The target was an antitoxin Xre/MbcA/ParS-like toxin-binding domain-containing protein from Burkholderia.

Target sequence: MNACRCGACRSDCMIKRLPDDVWNRLVSLVQQMVDESGEPEGFDARKWLCTWLHEEVPSLGWKKPVAYLDTTDGEALVIATLKSLQSGAYR

Starting nanobody, numbered sequentially along the chain: QLQLVESGGGLVQAGGSLRLSCTASGSSYRMGWFRQGPGKEREFVAVINVDLGLRYYVDSVKGRFTISRDNAKNTLYLQMNSLKSEDTAVYYCAAALGYYDDFDYWGKGTRVTVSS

Computed backbone of the complex, before any changes:
């Protein structure tokens, strides 16, 4: 059983079962968002993403994004959910 | 309950600068500034995502206003440069506890008046 890729995950972390290409695409997206409009100095996209993938999200029916990453449609949904952080939506 | 207290408002000449502060009593994932001018509806000014530092501004303030945060002090800032009379408003600090939550927590506001 391989260790979790984020280095901080517990034994119940599903990230260690993701294909490398799925993981790398998500990490690259988060890094790009921070480079464009965030604070990139000192930012660890892999560590942040490991935490975020396990947080319940309202637009995902209060499910964790990591649960969607076993299908192409689910990955697209997770990507859209990540990108919404960059729009600055307010109410 | 999360409490937000603004300060730094005042009277300033057009072309001048002001820095607003907002101290929060606890943690949140998103903080922002809104403003309400005389006879106008409240409008969005700027927002920052606390963890990632992702910033977003209304077009009318881009290049003139800068939102920032001191995480150690739980303090949000708005640096306002090149102020115009149209920037006259009560400025409100707002916070959302989660990445995707509505802004449910609001300060009482601090008044900014830009004289021509």
């Amino acid at each position: 059983m391989n260790a979790c890729r984020c280095g901080a995950c517990r034994s119940d972390c599903m990230i260690k079962r993701l294909p490398d290409d799925v993981w790398n695409r998500l990490v690259s997206l988060v890094q790009q968002m921070v480079d464009e409009s965030g604070e990139p100095e000192g930012f660890d996209a892999r560590k942040w993403l490991c935490t975020w993938l396990h947080e319940e999200v309202p637009s995902l029916g209060w499910k964790k994004p990591v649960a969607y990453l076993d299908t192409t449609d689910g990955e697209a949904l997770v990507i859209a959910t990540l990108k919404s952080l960059q729009s600055g939506a307010y109410r | 309950q999360l409490q937000l207290v603004e300060s730094g408002g005042g009277l300033v000449q057009a072309g001048g600068s002001l820095r607003l502060s907002c101290t929060a009593s606890g943690s949140s994932y998103r903080m922002g500034w809104f403003r309400q001018g005389p006879g106008k509806e409240r409008e969005f000014v700027a927002v920052i995502n606390v963890d990632l530092g992702l910033r977003y501004y209304v077009d009318s303030v881009k290049g003139r206003f800068t939102i920032s945060r001191d995480n150690a002090k739980n303090t949000l800032y708005l640096q306002m440069n090149s102020l115009k009379s149209e920037d006259t408003a009560v400025y409100y600090c707002a916070a959302a506890l989660g990445y995707y939550d509505d802004f449910d927590y609001w300060g009482k506001g601090t008044r900014v008046t830009v004289s021509s």

All structures and effects on binding described here were predicted by computation, and none was measured in an experiment.

Asparagine in place of the binder's Arg55, together with tyrosine in place of Phe103, ranked far lower than the starting design. Arg55 had formed a salt bridge with target Glu39, and Phe103 had rested against target Tyr90. The variant could not be placed reliably on the target. Loss of the charge pair was a plausible cause, but the two substitutions were not separated.

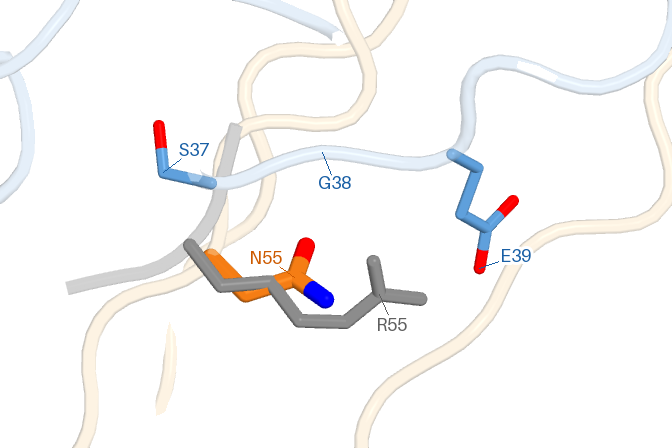
Asparagine in place of Arg55 near target Ser37, Gly38 and Glu39, with the old side chain gray, the new one orange and target residues blue. The close-ups each come from a single predicted structure, whose polar contacts are dashed; the text follows the consensus of the predictions, so the two can differ.

With methionine in place of Asp51 and tryptophan in place of Tyr100, the modelled interaction became much weaker. Asp51 had only grazed target Trp48, whereas Tyr100 had lain against target Val57, Pro58, Thr81 and Leu85, hydrogen bonding to Trp52 and the Thr81 backbone. Tryptophan is larger and lacks the hydroxyl, so it may have fitted poorly, though no dependable complex emerged to show which substitution mattered.

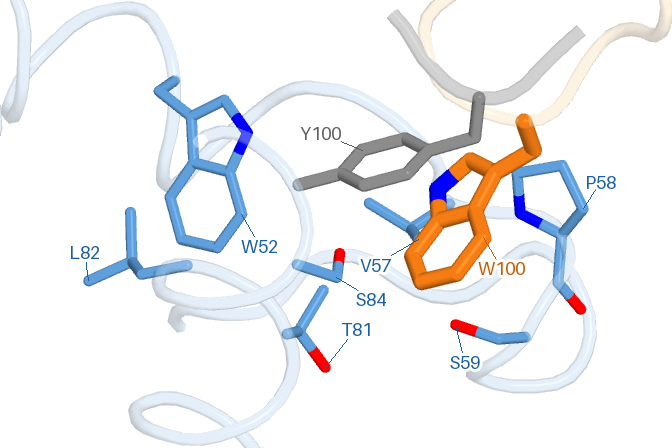
Tryptophan in place of Tyr100, overlaid on the parent pose near target Trp52, Val57, Pro58 and Thr81.

A variant carrying glutamine in place of Leu52 and arginine in place of Tyr56 ranked far below the parent sequence. Leu52 had occupied a hydrophobic patch formed by target Val34, Phe43 and Trp48, and Tyr56 had covered target Ser87 and Gly88. The new arrangement was uncertain. Either a polar amide in that patch or a flexible, charged chain replacing the flat ring could have been costly.

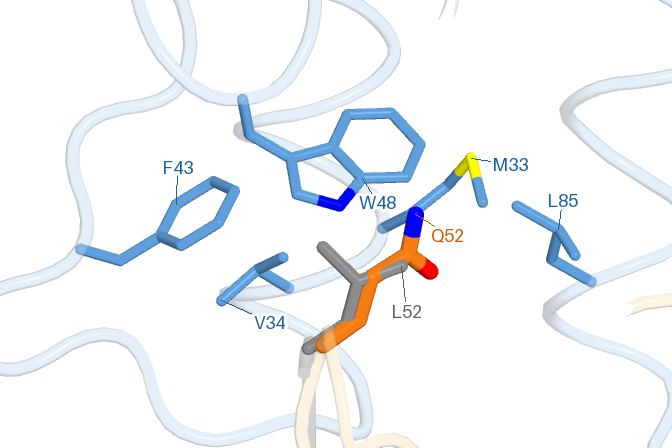
Glutamine in place of Leu52, overlaid on the parent pose near target Val34, Phe43 and Trp48.

Tyrosine in place of Val47 and tryptophan in place of Leu54 weakened the modelled interaction greatly. Val47 had scarcely reached target Gly88, while Leu54 had sat among the target's helical residues Met33, Ser37, Leu85 and Gln86. Both substitutions added bulk, which suggested crowding, but the predicted geometry was too doubtful to locate any clash.

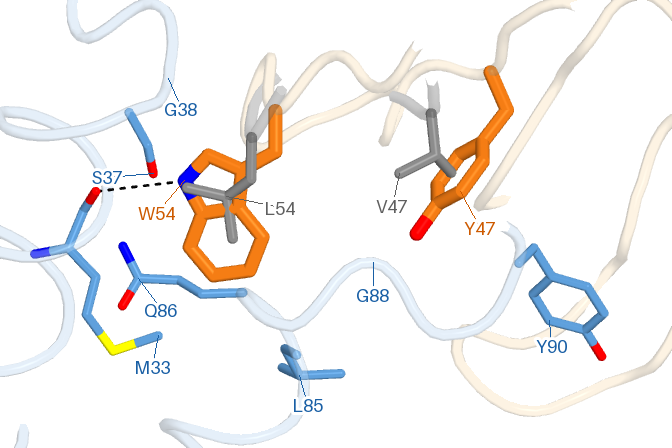
Tryptophan in place of Leu54 and tyrosine in place of Val47, with target Met33, Ser37, Leu85, Gly88 and Tyr90.

Serine in place of Tyr99 ranked lower than the parent sequence. The tyrosine had pressed against target Trp48, Trp52 and Leu85 and made a hydrogen bond to Trp48. No trustworthy placement was found for the variant. Serine keeps a hydroxyl, but it was probably too short to reach the same partner or cover this largely aromatic surface.

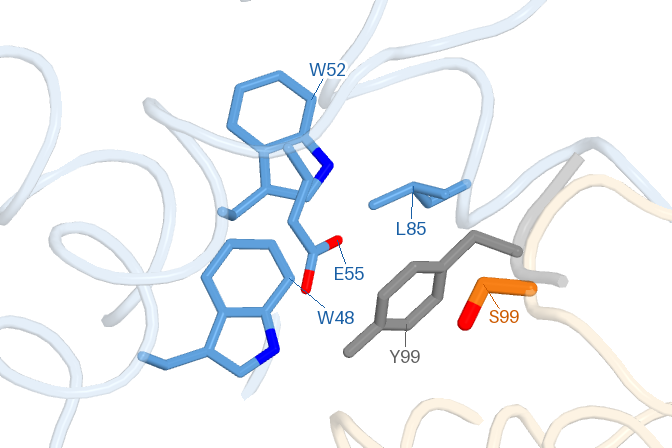
Serine in place of Tyr99, beside target Trp48, Trp52 and Leu85.

The modelled interaction became far weaker with asparagine in place of Leu54. The leucine's contacts, including those with target Met33 and Leu85, gave way to a poorly defined complex. Because asparagine is close to leucine in size, this single substitution pointed to polarity as the problem: an amide gives up water on burial and gains little from nonpolar neighbours.

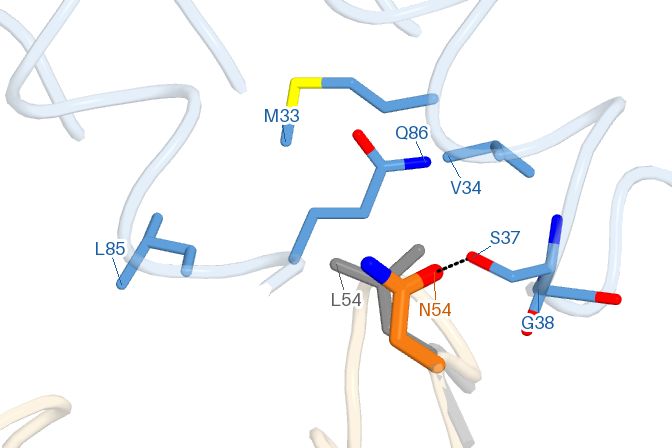
Asparagine in place of Leu54, among target Met33, Val34, Ser37, Leu85 and Gln86.

Combining phenylalanine in place of Leu52 with valine in place of Tyr99 gave a variant that ranked much lower. Both original residues had touched target Trp48, and the contacts of their replacements could not be assigned with confidence. Valine offers neither the broad ring nor the hydrogen bond of Tyr99, so the result was consistent with the serine variant, although it did not isolate either position.

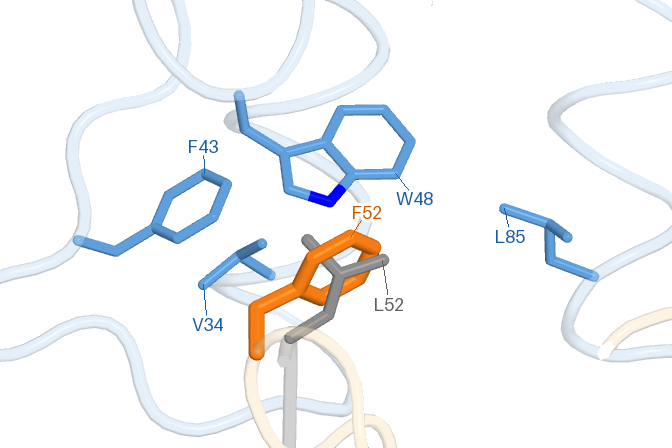
Phenylalanine in place of Leu52, near target Val34, Phe43, Trp48 and Leu85.

Phenylalanine in place of Leu54 ranked higher, and this variant became the parent sequence. The ring kept the contacts with target Met33, Ser37, Leu85 and Gln86 and extended to Val34 and Gly38. A backbone hydrogen bond between binder Arg55 and target Ser37 disappeared. Fuller nonpolar packing apparently outweighed that loss, at a site where the polar asparagine had fared badly.

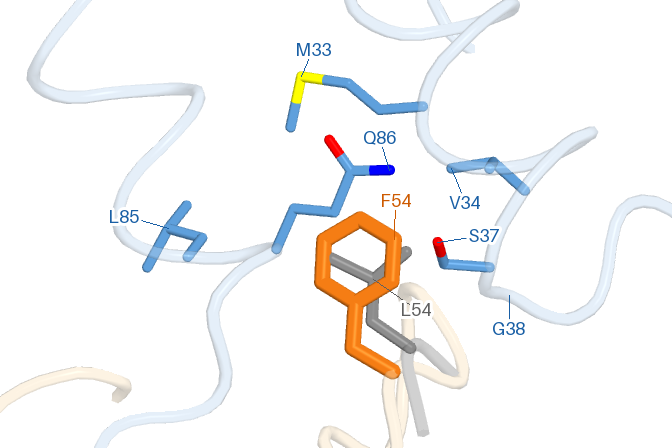
Phenylalanine in place of Leu54, among target Met33, Val34, Ser37, Gly38, Leu85 and Gln86.

With lysine in place of Tyr29 and tyrosine in place of Phe103, the modelled interaction grew stronger, and both were carried forward. Position 29 only brushed target Glu55 before and after, while both rings at 103 lay against target Arg91. Elsewhere, binder Phe44 shifted from target Tyr90 to Arg91, binder Val47 also met Arg91, and binder Tyr100 reached Tyr90. This rearrangement around the target's C-terminus may have helped, but neither substitution could be credited alone.

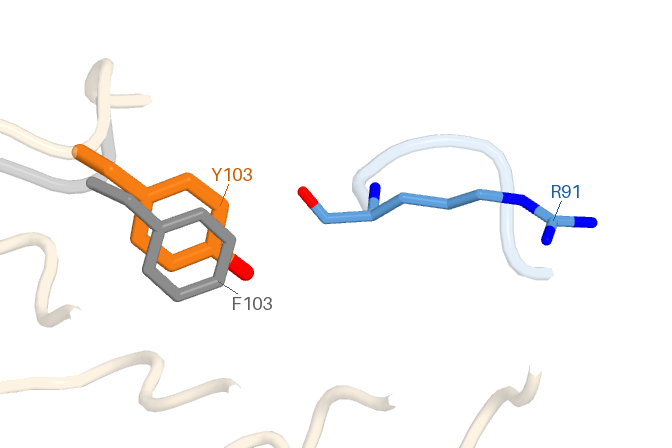
Tyrosine in place of Phe103, next to target Arg91.

On its own, phenylalanine in place of Leu52 left the ranking about level and was not kept. Like leucine, it touched target Val34, Phe43, Trp48 and Leu85 and made a backbone hydrogen bond with Glu39. The patch seemed to accept either hydrophobic side chain. That cast suspicion on valine at 99 in the earlier pair, although the parent sequence had since changed.

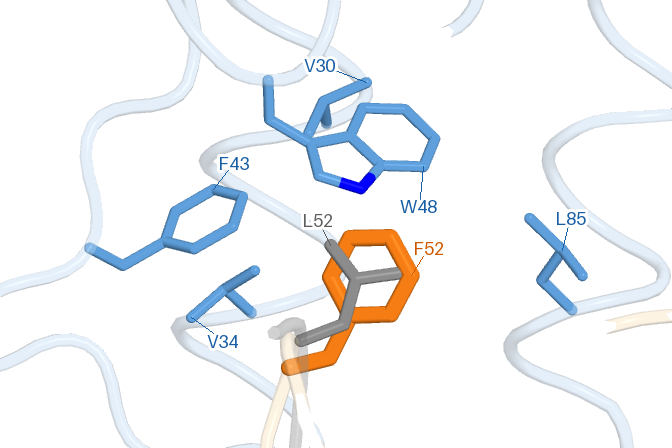
Phenylalanine in place of Leu52, with target Val30, Val34, Phe43, Trp48 and Leu85.

Lysine in place of Arg55 and leucine in place of Tyr103 made little difference to the modelled interaction, so the parent sequence stood. Lysine preserved the salt bridge to target Glu39 without arginine's additional packing. Leucine had no lasting contact with target Arg91, and binder Tyr56 came away from target Ser87. A positive charge appeared sufficient at 55, and the ring at 103 seemed dispensable in this combination.

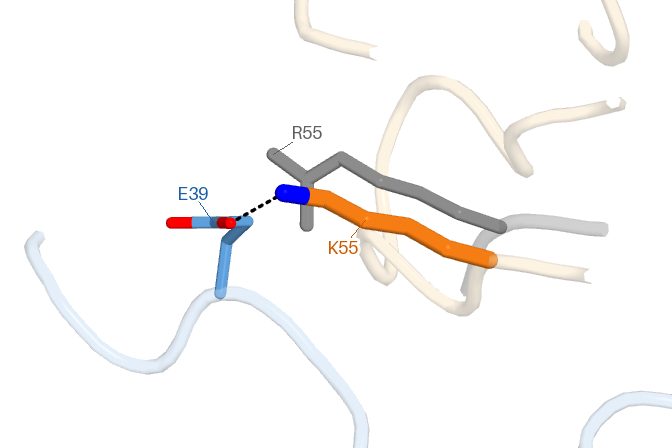
Lysine in place of Arg55, beside target Glu39.

The variant with tyrosine in place of Leu52 and glycine in place of Phe54 ranked far lower. It had no well-defined position on the target. Glycine removed the ring that had spanned target Met33, Val34 and Leu85, while tyrosine brought a hydroxyl to the adjoining hydrophobic patch. An emptied site at 54 was a likely cause, though the tyrosine could have contributed.

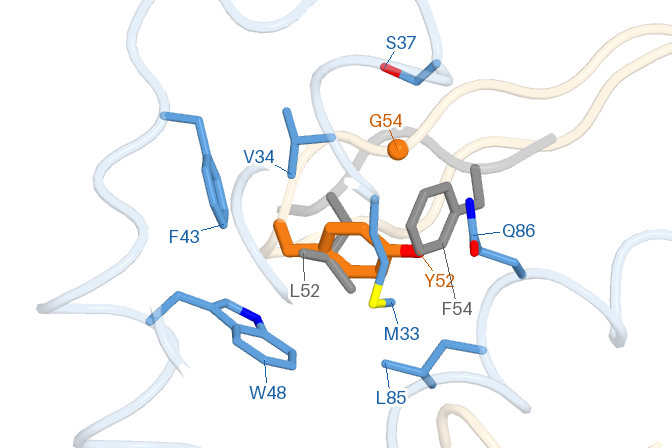
Tyrosine in place of Leu52 and glycine in place of Phe54, near target Met33, Val34, Phe43, Trp48 and Leu85.

Tryptophan in place of Arg30, paired with tyrosine in place of Val47, made the modelled interaction weaker. Position 30 traded target Tyr90 for Arg91. Tyr47 kept the contact with target Arg91 and added a hydrogen bond to the Gly88 backbone. Arg91 also gained a hydrogen bond with the backbone of binder Asp101 but lost touch with binder Phe44. The new bonds apparently did not repay the disturbed packing.

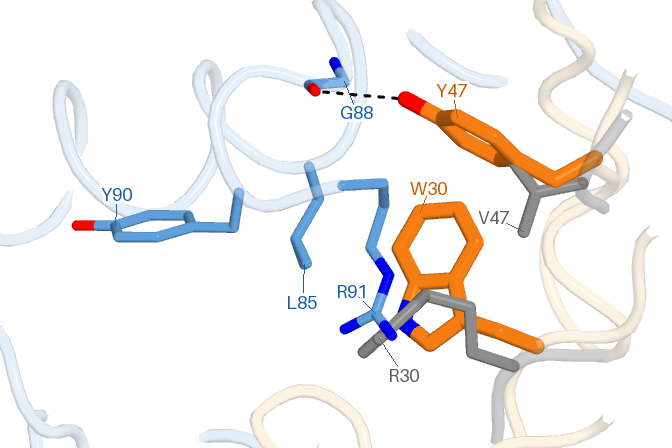
Tryptophan in place of Arg30 and tyrosine in place of Val47, with target Leu85, Gly88, Tyr90 and Arg91.

Isoleucine in place of Tyr100 ranked about the same as the parent sequence and was not adopted. It retained contact with target Leu85 and Tyr90 but gave up Val57, Pro58 and the hydrogen bond to Trp52. The contacts did not explain why those losses cost so little; perhaps the remaining hydrophobic packing was what mattered most here.

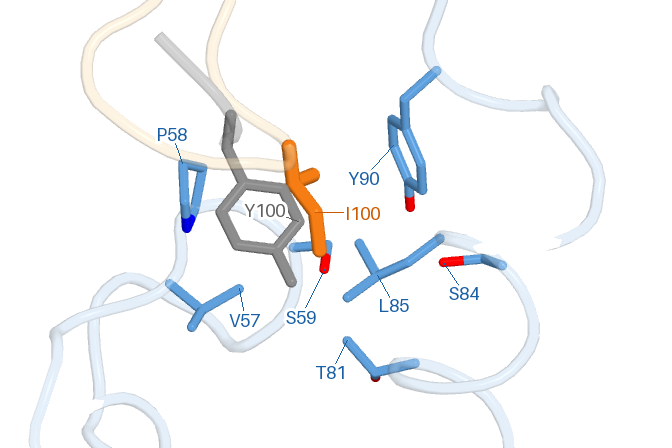
Isoleucine in place of Tyr100, near target Val57, Pro58, Leu85 and Tyr90.

Serine in place of Phe54 and arginine in place of Tyr56 produced a much weaker modelled interaction. Phe54 had filled the space by target Met33 and Leu85, and Tyr56 had lain over target Ser87 and Gly88, hydrogen bonding to the backbone at Gln86 and Gly88. No convincing complex remained. Arginine at 56 had now appeared in two low-ranking pairs, each also missing a hydrophobic residue, so its own effect stayed unresolved.

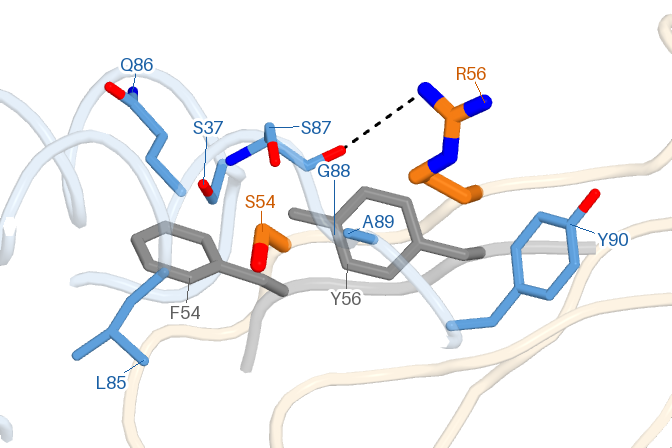
Serine in place of Phe54 and arginine in place of Tyr56, beside target Ser37, Leu85, Gln86, Ser87 and Gly88.

A variant with valine in place of Asn49 and glycine in place of Asp104 ranked higher and became the parent sequence. Position 49 remained at the fringe of target Leu85, and neither residue at 104 engaged the target consistently. Binder Tyr100, however, gained packing with target Trp52 and Thr81 and recovered its hydrogen bond to the Thr81 backbone. The benefit may have been indirect, through the shape of the binding loops, and could have come from either substitution.

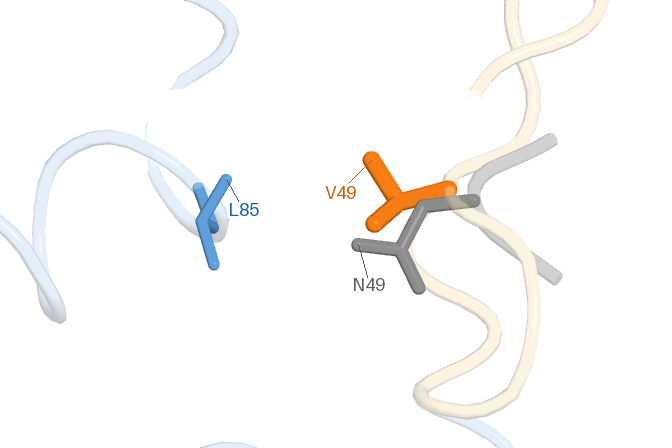
Valine in place of Asn49, near target Leu85.

Histidine in place of Arg30 ranked lower. Arginine had lain along target Tyr90 and donated a hydrogen bond to the Arg91 backbone, whereas histidine held no persistent contact. Binder Tyr103 also lost its hydrogen bond to that backbone. Together with the tryptophan variant, this suggested that a long, flexible, positive side chain suited the target's tail better than a ring at this position.

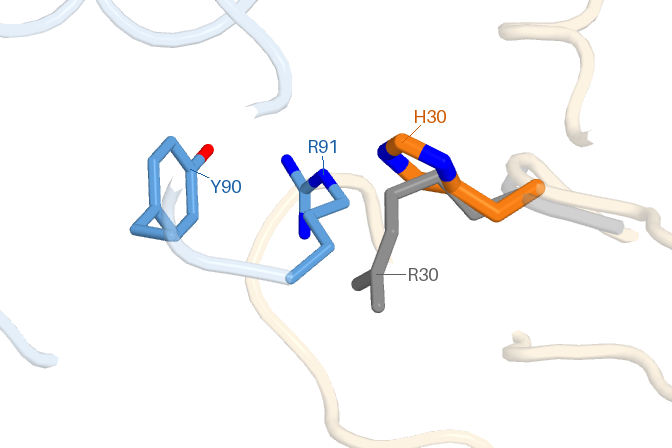
Histidine in place of Arg30, beside target Tyr90 and Arg91.

The best design overall carried Lys29, Val49, Phe54, Tyr103 and Gly104. It ranked far higher than the starting design, and its interface was predicted with confidence.

Final sequence: QLQLVESGGGLVQAGGSLRLSCTASGSSKRMGWFRQGPGKEREFVAVIVVDLGFRYYVDSVKGRFTISRDNAKNTLYLQMNSLKSEDTAVYYCAAALGYYDDYGYWGKGTRVTVSS

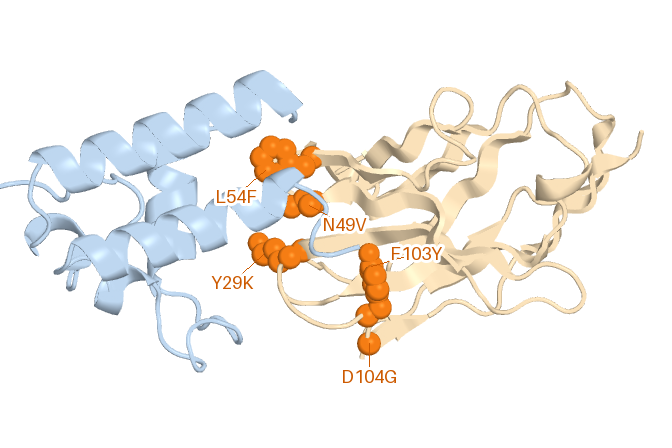
The whole final complex, with the target pale blue, the binder pale orange and the side chains that differ from the start as orange spheres.

The predictions favored a binder that covered the target's hydrophobic helical surface from positions 52, 54, 99 and 100, all of which met target Leu85. Phenylalanine was the best residue tried at 54, against target Met33 and Val34. Leucine or phenylalanine served at 52, against target Phe43 and Trp48, and tyrosine was preferred at 99, against target Trp48 and Trp52. Position 100 accepted tyrosine or isoleucine, although isoleucine was tested only before Val49 and Gly104 were introduced.

Around that core, the predictions favored a positive charge at 55 for target Glu39 and arginine at 30 for target Tyr90 and Arg91. Binder Phe44, Val47, Tyr56 and the more replaceable Tyr103 lined the same target tail. The clearest things to avoid were small or polar replacements at 54 and 99 and histidine at 30. Glutamine or tyrosine at 52, tryptophan at 30, 54 or 100, tyrosine at 47, asparagine at 55 and arginine at 56 were also suspect, but each had been tested only alongside another substitution.